Substitutions in a minibinder against a GmrSD C-terminal domain protein

The surface covered by this binder was largely helical, with nonpolar side chains bordered by short strands and loops. It belonged to the GmrSD restriction endonucleases C-terminal domain-containing protein of Alistipes putredinis.

The target sequence, possibly a single domain of that protein: MEKLHSPSVTSIYNDLQIEHIYLNTPKNGSIPLEFLSEEEYYSYVYRLGNVTLIESMINQAVNNYNDLSTDQWFYDKQSEYGKSSVCLTKLLDSKFYIGVNTALNRFKNDFQYNFTGWNKSSVEARQKILLELVFDTWRINDLRLDRVK

The starting design, a 74-residue minibinder: MEDARETFRRLLRAAKEVADLYLSGELSEEELRELAREILREMVDLFESSGPDGEEVNRHVLEYVEEYLAKLQR

A model of the two together, with the target as the first chain:
Amino acid sequence: MEKLHSPSVTSIYNDLQIEHIYLNTPKNGSIPLEFLSEEEYYSYVYRLGNVTLIESMINQAVNNYNDLSTDQWFYDKQSEYGKSSVCLTKLLDSKFYIGVNTALNRFKNDFQYNFTGWNKSSVEARQKILLELVFDTWRINDLRLDRVK
Amino acid sequence: MEDARETFRRLLRAAKEVADLYLSGELSEEELRELAREILREMVDLFESSGPDGEEVNRHVLEYVEEYLAKLQR
């Protein structure tokens, strides 16, 4: 019998901090031109697809790359994300070599979890992937609950 | 008033309850499908409504998924 996944809400990740990939306090108040307004920008900032968990030391390092007017801000953040022990954060580094960890390779391939840049569609894609992962944990006898015939 | 974090937890409990009822023989396969679709629809709605006020649920979802991924590596 296969059990549903029911993790503790808070206990195993107490040292982790919330990271907004599109940050909630952009340097100099600048927002990317693809956003129609400041209101639209902040609606993306707080979406699940734009949020990840990181260690406090990595959070301090990524704060150096919050000038969204540069072409390099996401690339630079990726290098710090790749240092994380949090899988969803580590794999944001599209340059990260996973080595022989076949479970993480299967995850990246099965869910298309690969981001070479960051824009509105990246946020939307990551949110869909996270939703699919929640559904992937809901199984009866190896069958996803949303696919019972 | 139920906040988004409590909604996420309720949906997780509902999914577990539905699975348990099916495995105990108290739900037909058709009843399982109907209830599962409703729970999944509510979860989709929750994710789509988690804009600027969704921070409390964002952390819980990320922790939930991260624990799943960590188990896959073992």

The binder's first helix lay against target loop residues W138 and I140. Its second ran from target V148 and L145 across F135 to L131, and its third passed over target L48, L53, L88 and L133. All structures and effects on binding described here were computed rather than measured, and may be mistaken. Each trial made substitutions in the incumbent, the best design up to that point.

Trial 1. K16M, E55L and L69N together scored below the starting design. M16 found a contact with target L4, but L55 could not keep the glutamate's hydrogen bond to target H20. N69 only grazed target L88 and F107, where leucine had packed. Either loss could have outweighed the gain.

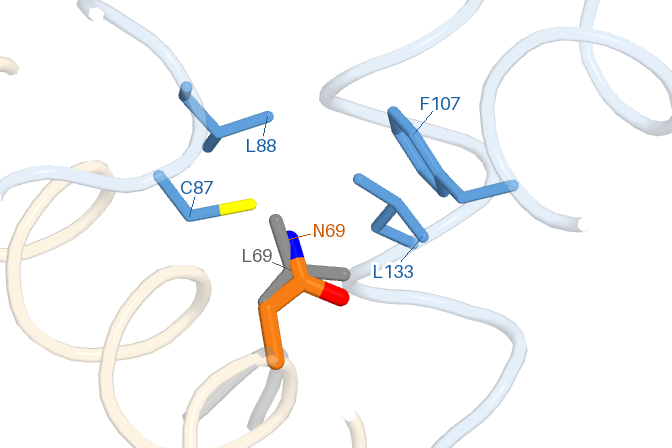
L69N, with the old side chain in gray, the new in orange, and target C87, L88, F107 and L133 in blue. In every panel, a dashed line is a polar contact in that particular model; the text goes by what most predictions agree on, which may be fewer bonds.

Trial 2. The combination of Y22D, H60W and E63F was predicted to be deleterious. D22 lost the tyrosine's packing on target I140, the binder shifted, and its A19 and L23 left I140 too. F63 simply kept the contact with target Y13, and W60 made no lasting contact, so the loosened first helix was a plausible cause.

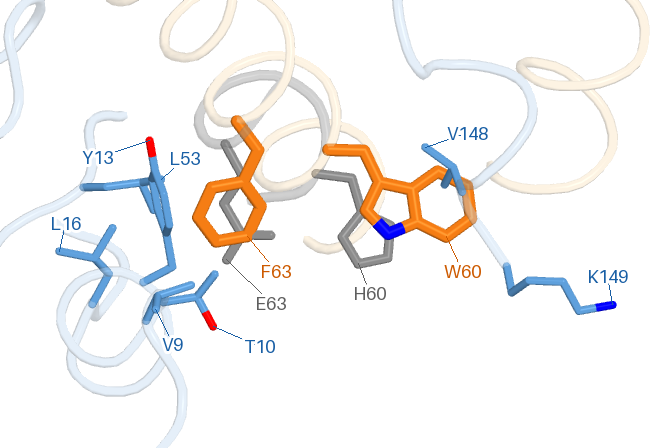
E63F and H60W, shown with target residues including V9, T10, Y13 and L16.

Trial 3. H60A with A70I was computed to be favorable, and this design became the incumbent. Neither residue at position 60 engaged the target steadily, and I70 added only a glancing contact with target Y13. The contacts did not explain the gain.

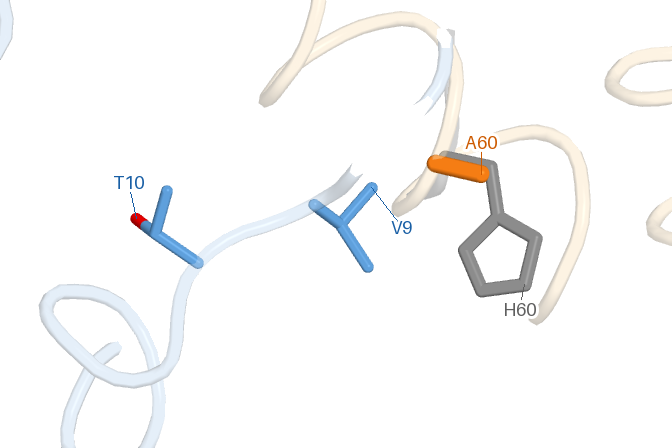
H60A, shown with target V9 and T10.

Trial 4. With Y64N and E67Q, the design scored far below the incumbent. Y64 had packed against target V134 and T137 and hydrogen-bonded to the latter, which the shorter asparagine scarcely reached. Because Q67 preserved the contact with target Y13, loss of the tyrosine seemed the likelier cause.

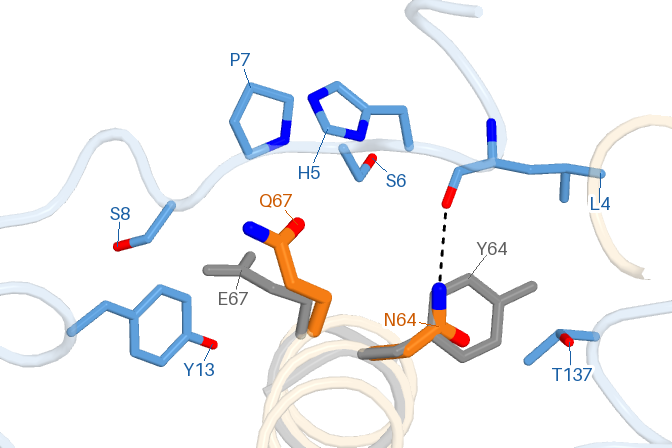
Y64N and E67Q, with target residues including P7, Y13 and T137.

Trial 5. R9K, M43E and K71E were predicted to be strongly deleterious as a set. Positions 9 and 71 had no stable contacts before or after. M43 had lain against target F135 and W138, whereas E43 left these rings for L131. A carboxylate was probably a poor match for so nonpolar a patch.

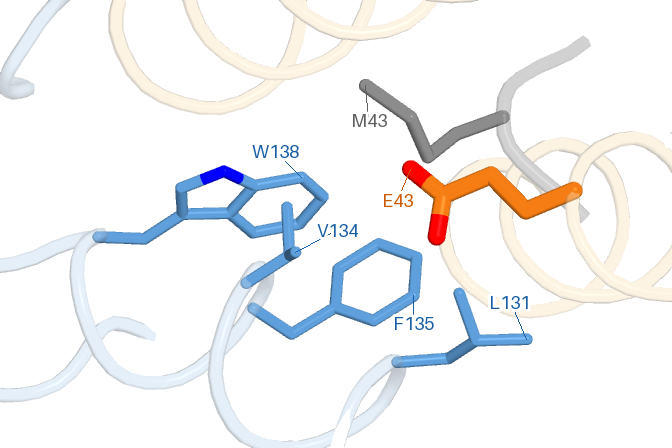
M43E beside target L131, V134, F135 and W138.

Trial 6. Pairing R59Y with L69F was computed to be highly unfavorable. Y59 packed on target I18 and L53 but gave up the arginine's hydrogen bonds to the backbone of target Y13 and L16. F69 kept the leucine's partners and added target L104, while the binder's A36 and F47 lost contacts. The missing hydrogen bonds, or crowding by the new rings, may have been responsible.

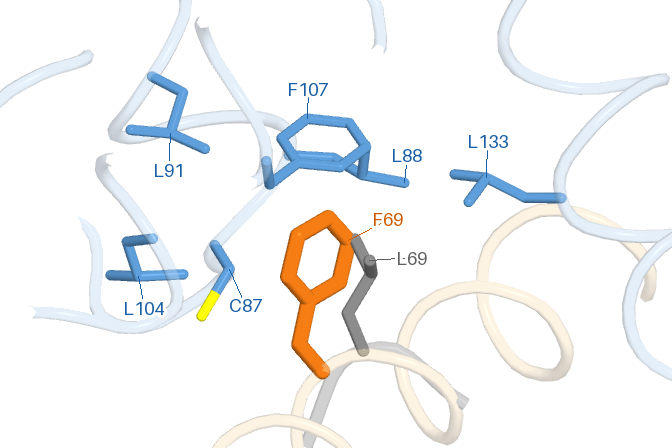
L69F among target C87, L88, L104 and F107.

Trial 7. The design bearing R9Y and A36I scored above the incumbent and replaced it. Y9 reached target P7, where arginine had made no steady contact, and I36 extended the alanine's packing on target L145 to D146. Either addition could have improved the fit against the target's loops.

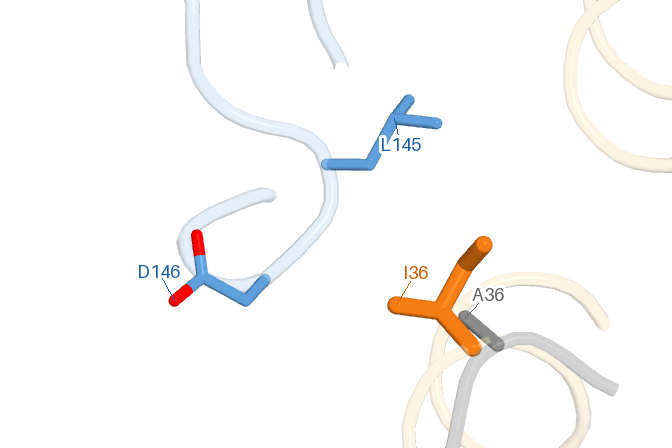
A36I beside target L145 and D146.

Trial 8. A19S and L32Q put the design far below the incumbent. A19 had rested on target I140 and L145, and L32 on target V148; neither polar replacement held these contacts. The binder shifted, and its Y22 and L23 came away from I140, suggesting that nonpolar side chains helped seat this end of the bundle.

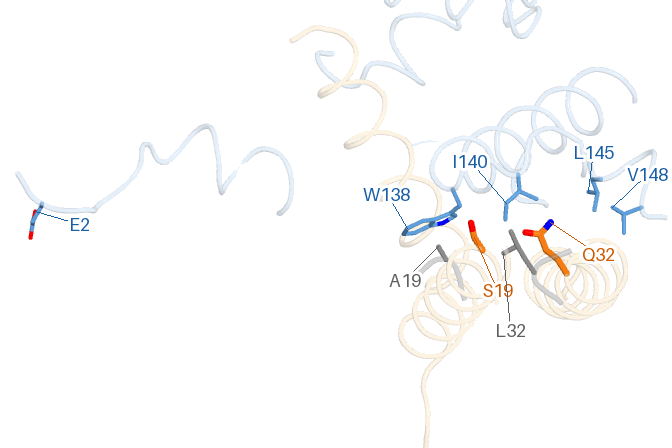
A19S and L32Q, with target W138, I140, L145 and V148.

Trial 9. Together, L40V, V61A and V65L were predicted to be beneficial, and all three were carried forward. V40 retained target F135 but lost W138 and D146, and A61 only brushed target L48, where valine had packed. L65 added target L130 and V134 to the valine's partners, L88 and L133. Fuller occupation of this hydrophobic patch may have driven the gain, although no substitution was tested alone.

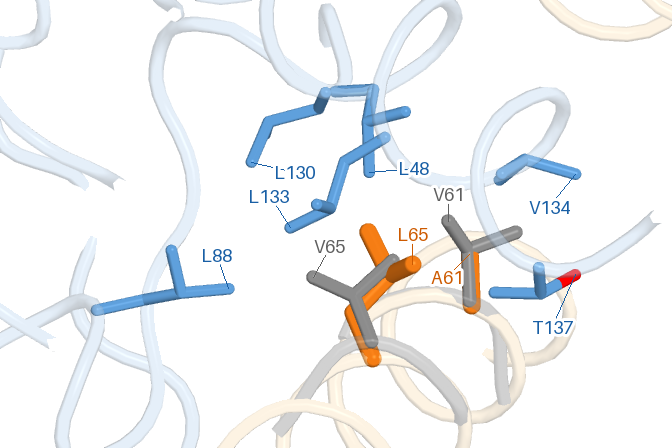
V65L and V61A, with target L48, L88, L130, L133 and V134.

Trial 10. V44I and G51M were predicted to be neutral, so the incumbent stayed. I44 met target F135 as valine had, and M51, like glycine, hardly touched target Y46. The extra bulk found no new partners.

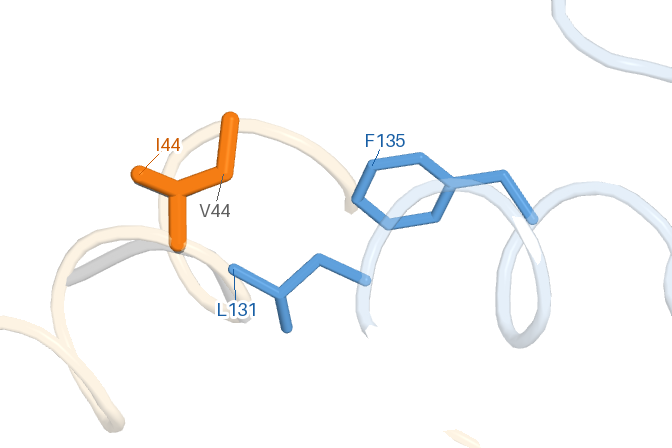
V44I beside target L131 and F135.

Trial 11. F47H combined with L72F scored below the incumbent. H47 still lay against target L48 and L131, but the backbone hydrogen bond to target Q127 disappeared. F72 turned a marginal contact with target A103 into packing. The more polar histidine ring may have suited the two leucines less well.

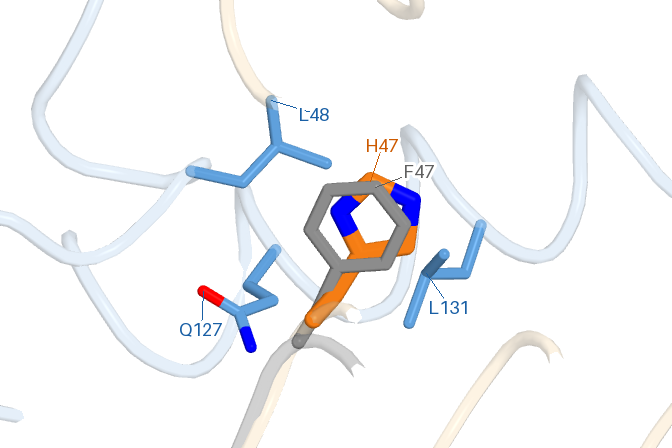
F47H among target L48, Q127 and L131.

Trial 12. F47L, again with L72F, was computed to be unfavorable. L47 kept the backbone bond to target Q127 and the packing on L131 but no longer reached L48, while F72 only skimmed target A103. Both trials were consistent with a need for a large nonpolar ring at position 47, though the shared L72F could also have been at fault.

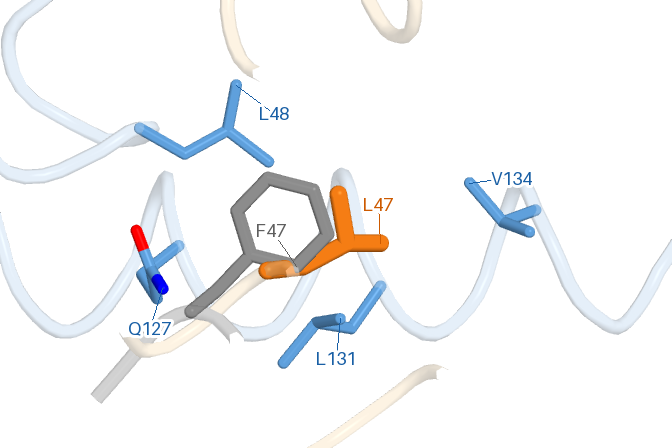
F47L among target L48, Q127, L131 and V134.

Trial 13. K16Q and N58H scored about level with the incumbent and were not kept. Q16 gained packing and a hydrogen bond to the backbone of target L4. H58 stayed against target L48 and V51 but lost the asparagine's bond to the backbone of target Y46. Gain and loss may have cancelled.

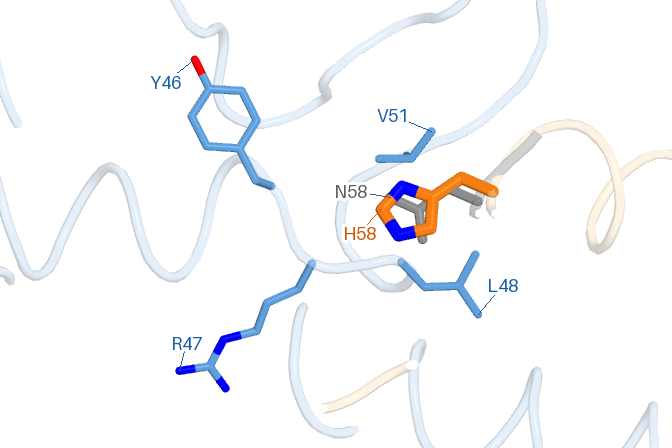
N58H beside target Y46, R47, L48 and V51.

Trial 14. The set E29M, I36V and L62V was predicted to be neutral, leaving the incumbent in place. M29 kept target V148 but forfeited a salt bridge to K149, and V36 retained target L145 and D146. V62 held target T52 and L53 while losing L48 and V51. These sites apparently tolerated modest losses.

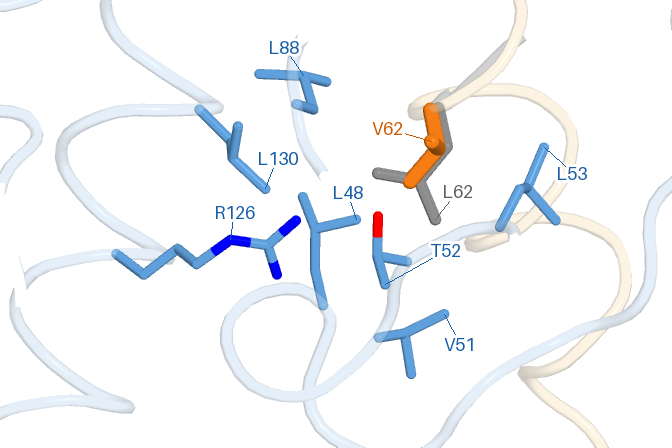
L62V with target residues including L48, V51, T52 and L53.

Trial 15. For L32N with N58Q, the computed effect was strongly unfavorable. Q58 reproduced the asparagine's contacts, including the bond to the backbone of target Y46, whereas N32 lost target V148. As in trial 8, a polar residue at position 32 was a likely contributor.

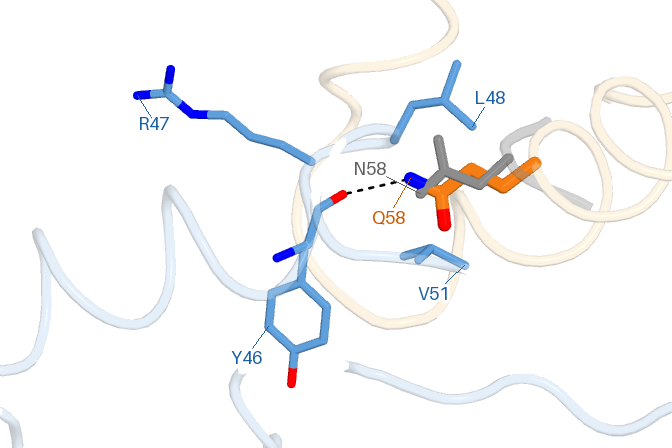
N58Q beside target Y46, R47, L48 and V51.

Trial 16. A15V, Y22Q and L69Q scored below the incumbent. V15 and Q22 maintained contact with target W138 and I140, respectively. Q69, however, lost the leucine's packing on target C87, L88 and F107 and only grazed L133, and the neighboring binder residue Y68 lost a hydrogen bond to target D136. As in trial 1, a polar amide seemed ill suited to this hydrophobic site.

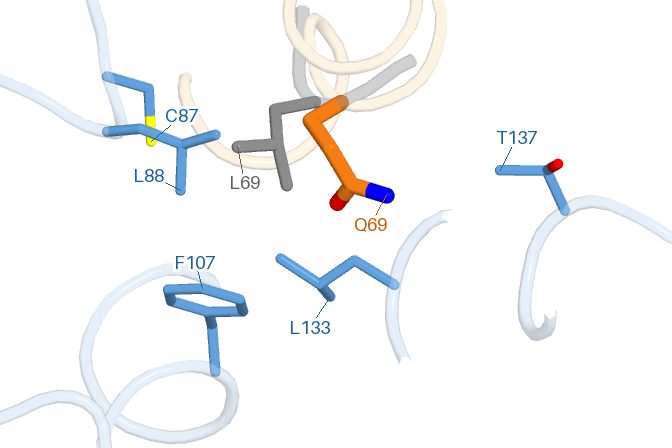
L69Q among target C87, L88, F107 and L133.

The best design was that of trial 9, which scored far above the start and had a confidently predicted interface. It carried R9Y, A36I, L40V, H60A, V61A, V65L and A70I.

Its sequence: MEDARETFYRLLRAAKEVADLYLSGELSEEELRELIREIVREMVDLFESSGPDGEEVNRAALEYLEEYLIKLQR

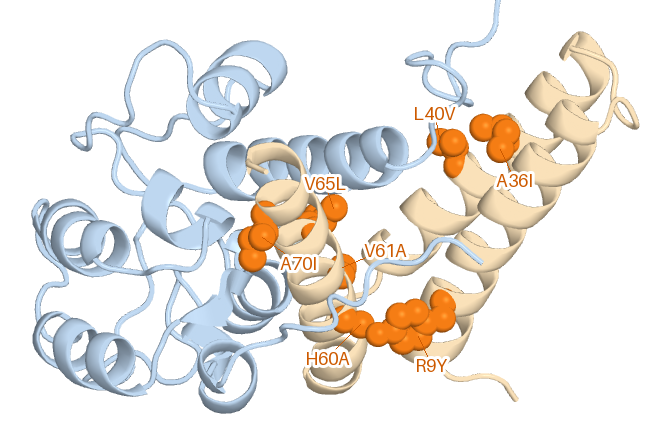
The final complex, with the target in pale blue, the binder in pale orange and the side chains changed from the start as orange spheres.

For this target, the predictions favored a binder with a continuous nonpolar face, although every preference was inferred from grouped substitutions. Binder A19, Y22, L32 and a branched residue at 36 covered the target's loop residues I140, L145 and V148. Binder M43 met target F135 and W138, and F47 spanned target L48 and L131. Leucines at binder positions 65 and 69 filled the patch around target L88 and L133. At the margins, the favored designs kept hydrogen bonds from R59 to the target backbone, from Y64 to target T137 and from Y68 to target D136.

Binder positions 44, 58 and 62 appeared to allow some variation. The predictions disfavored designs with polar or charged residues at 19, 32, 43 or 69, designs lacking the aromatic side chains of Y22, F47 or Y64, and the one that placed aromatic rings at both 59 and 69.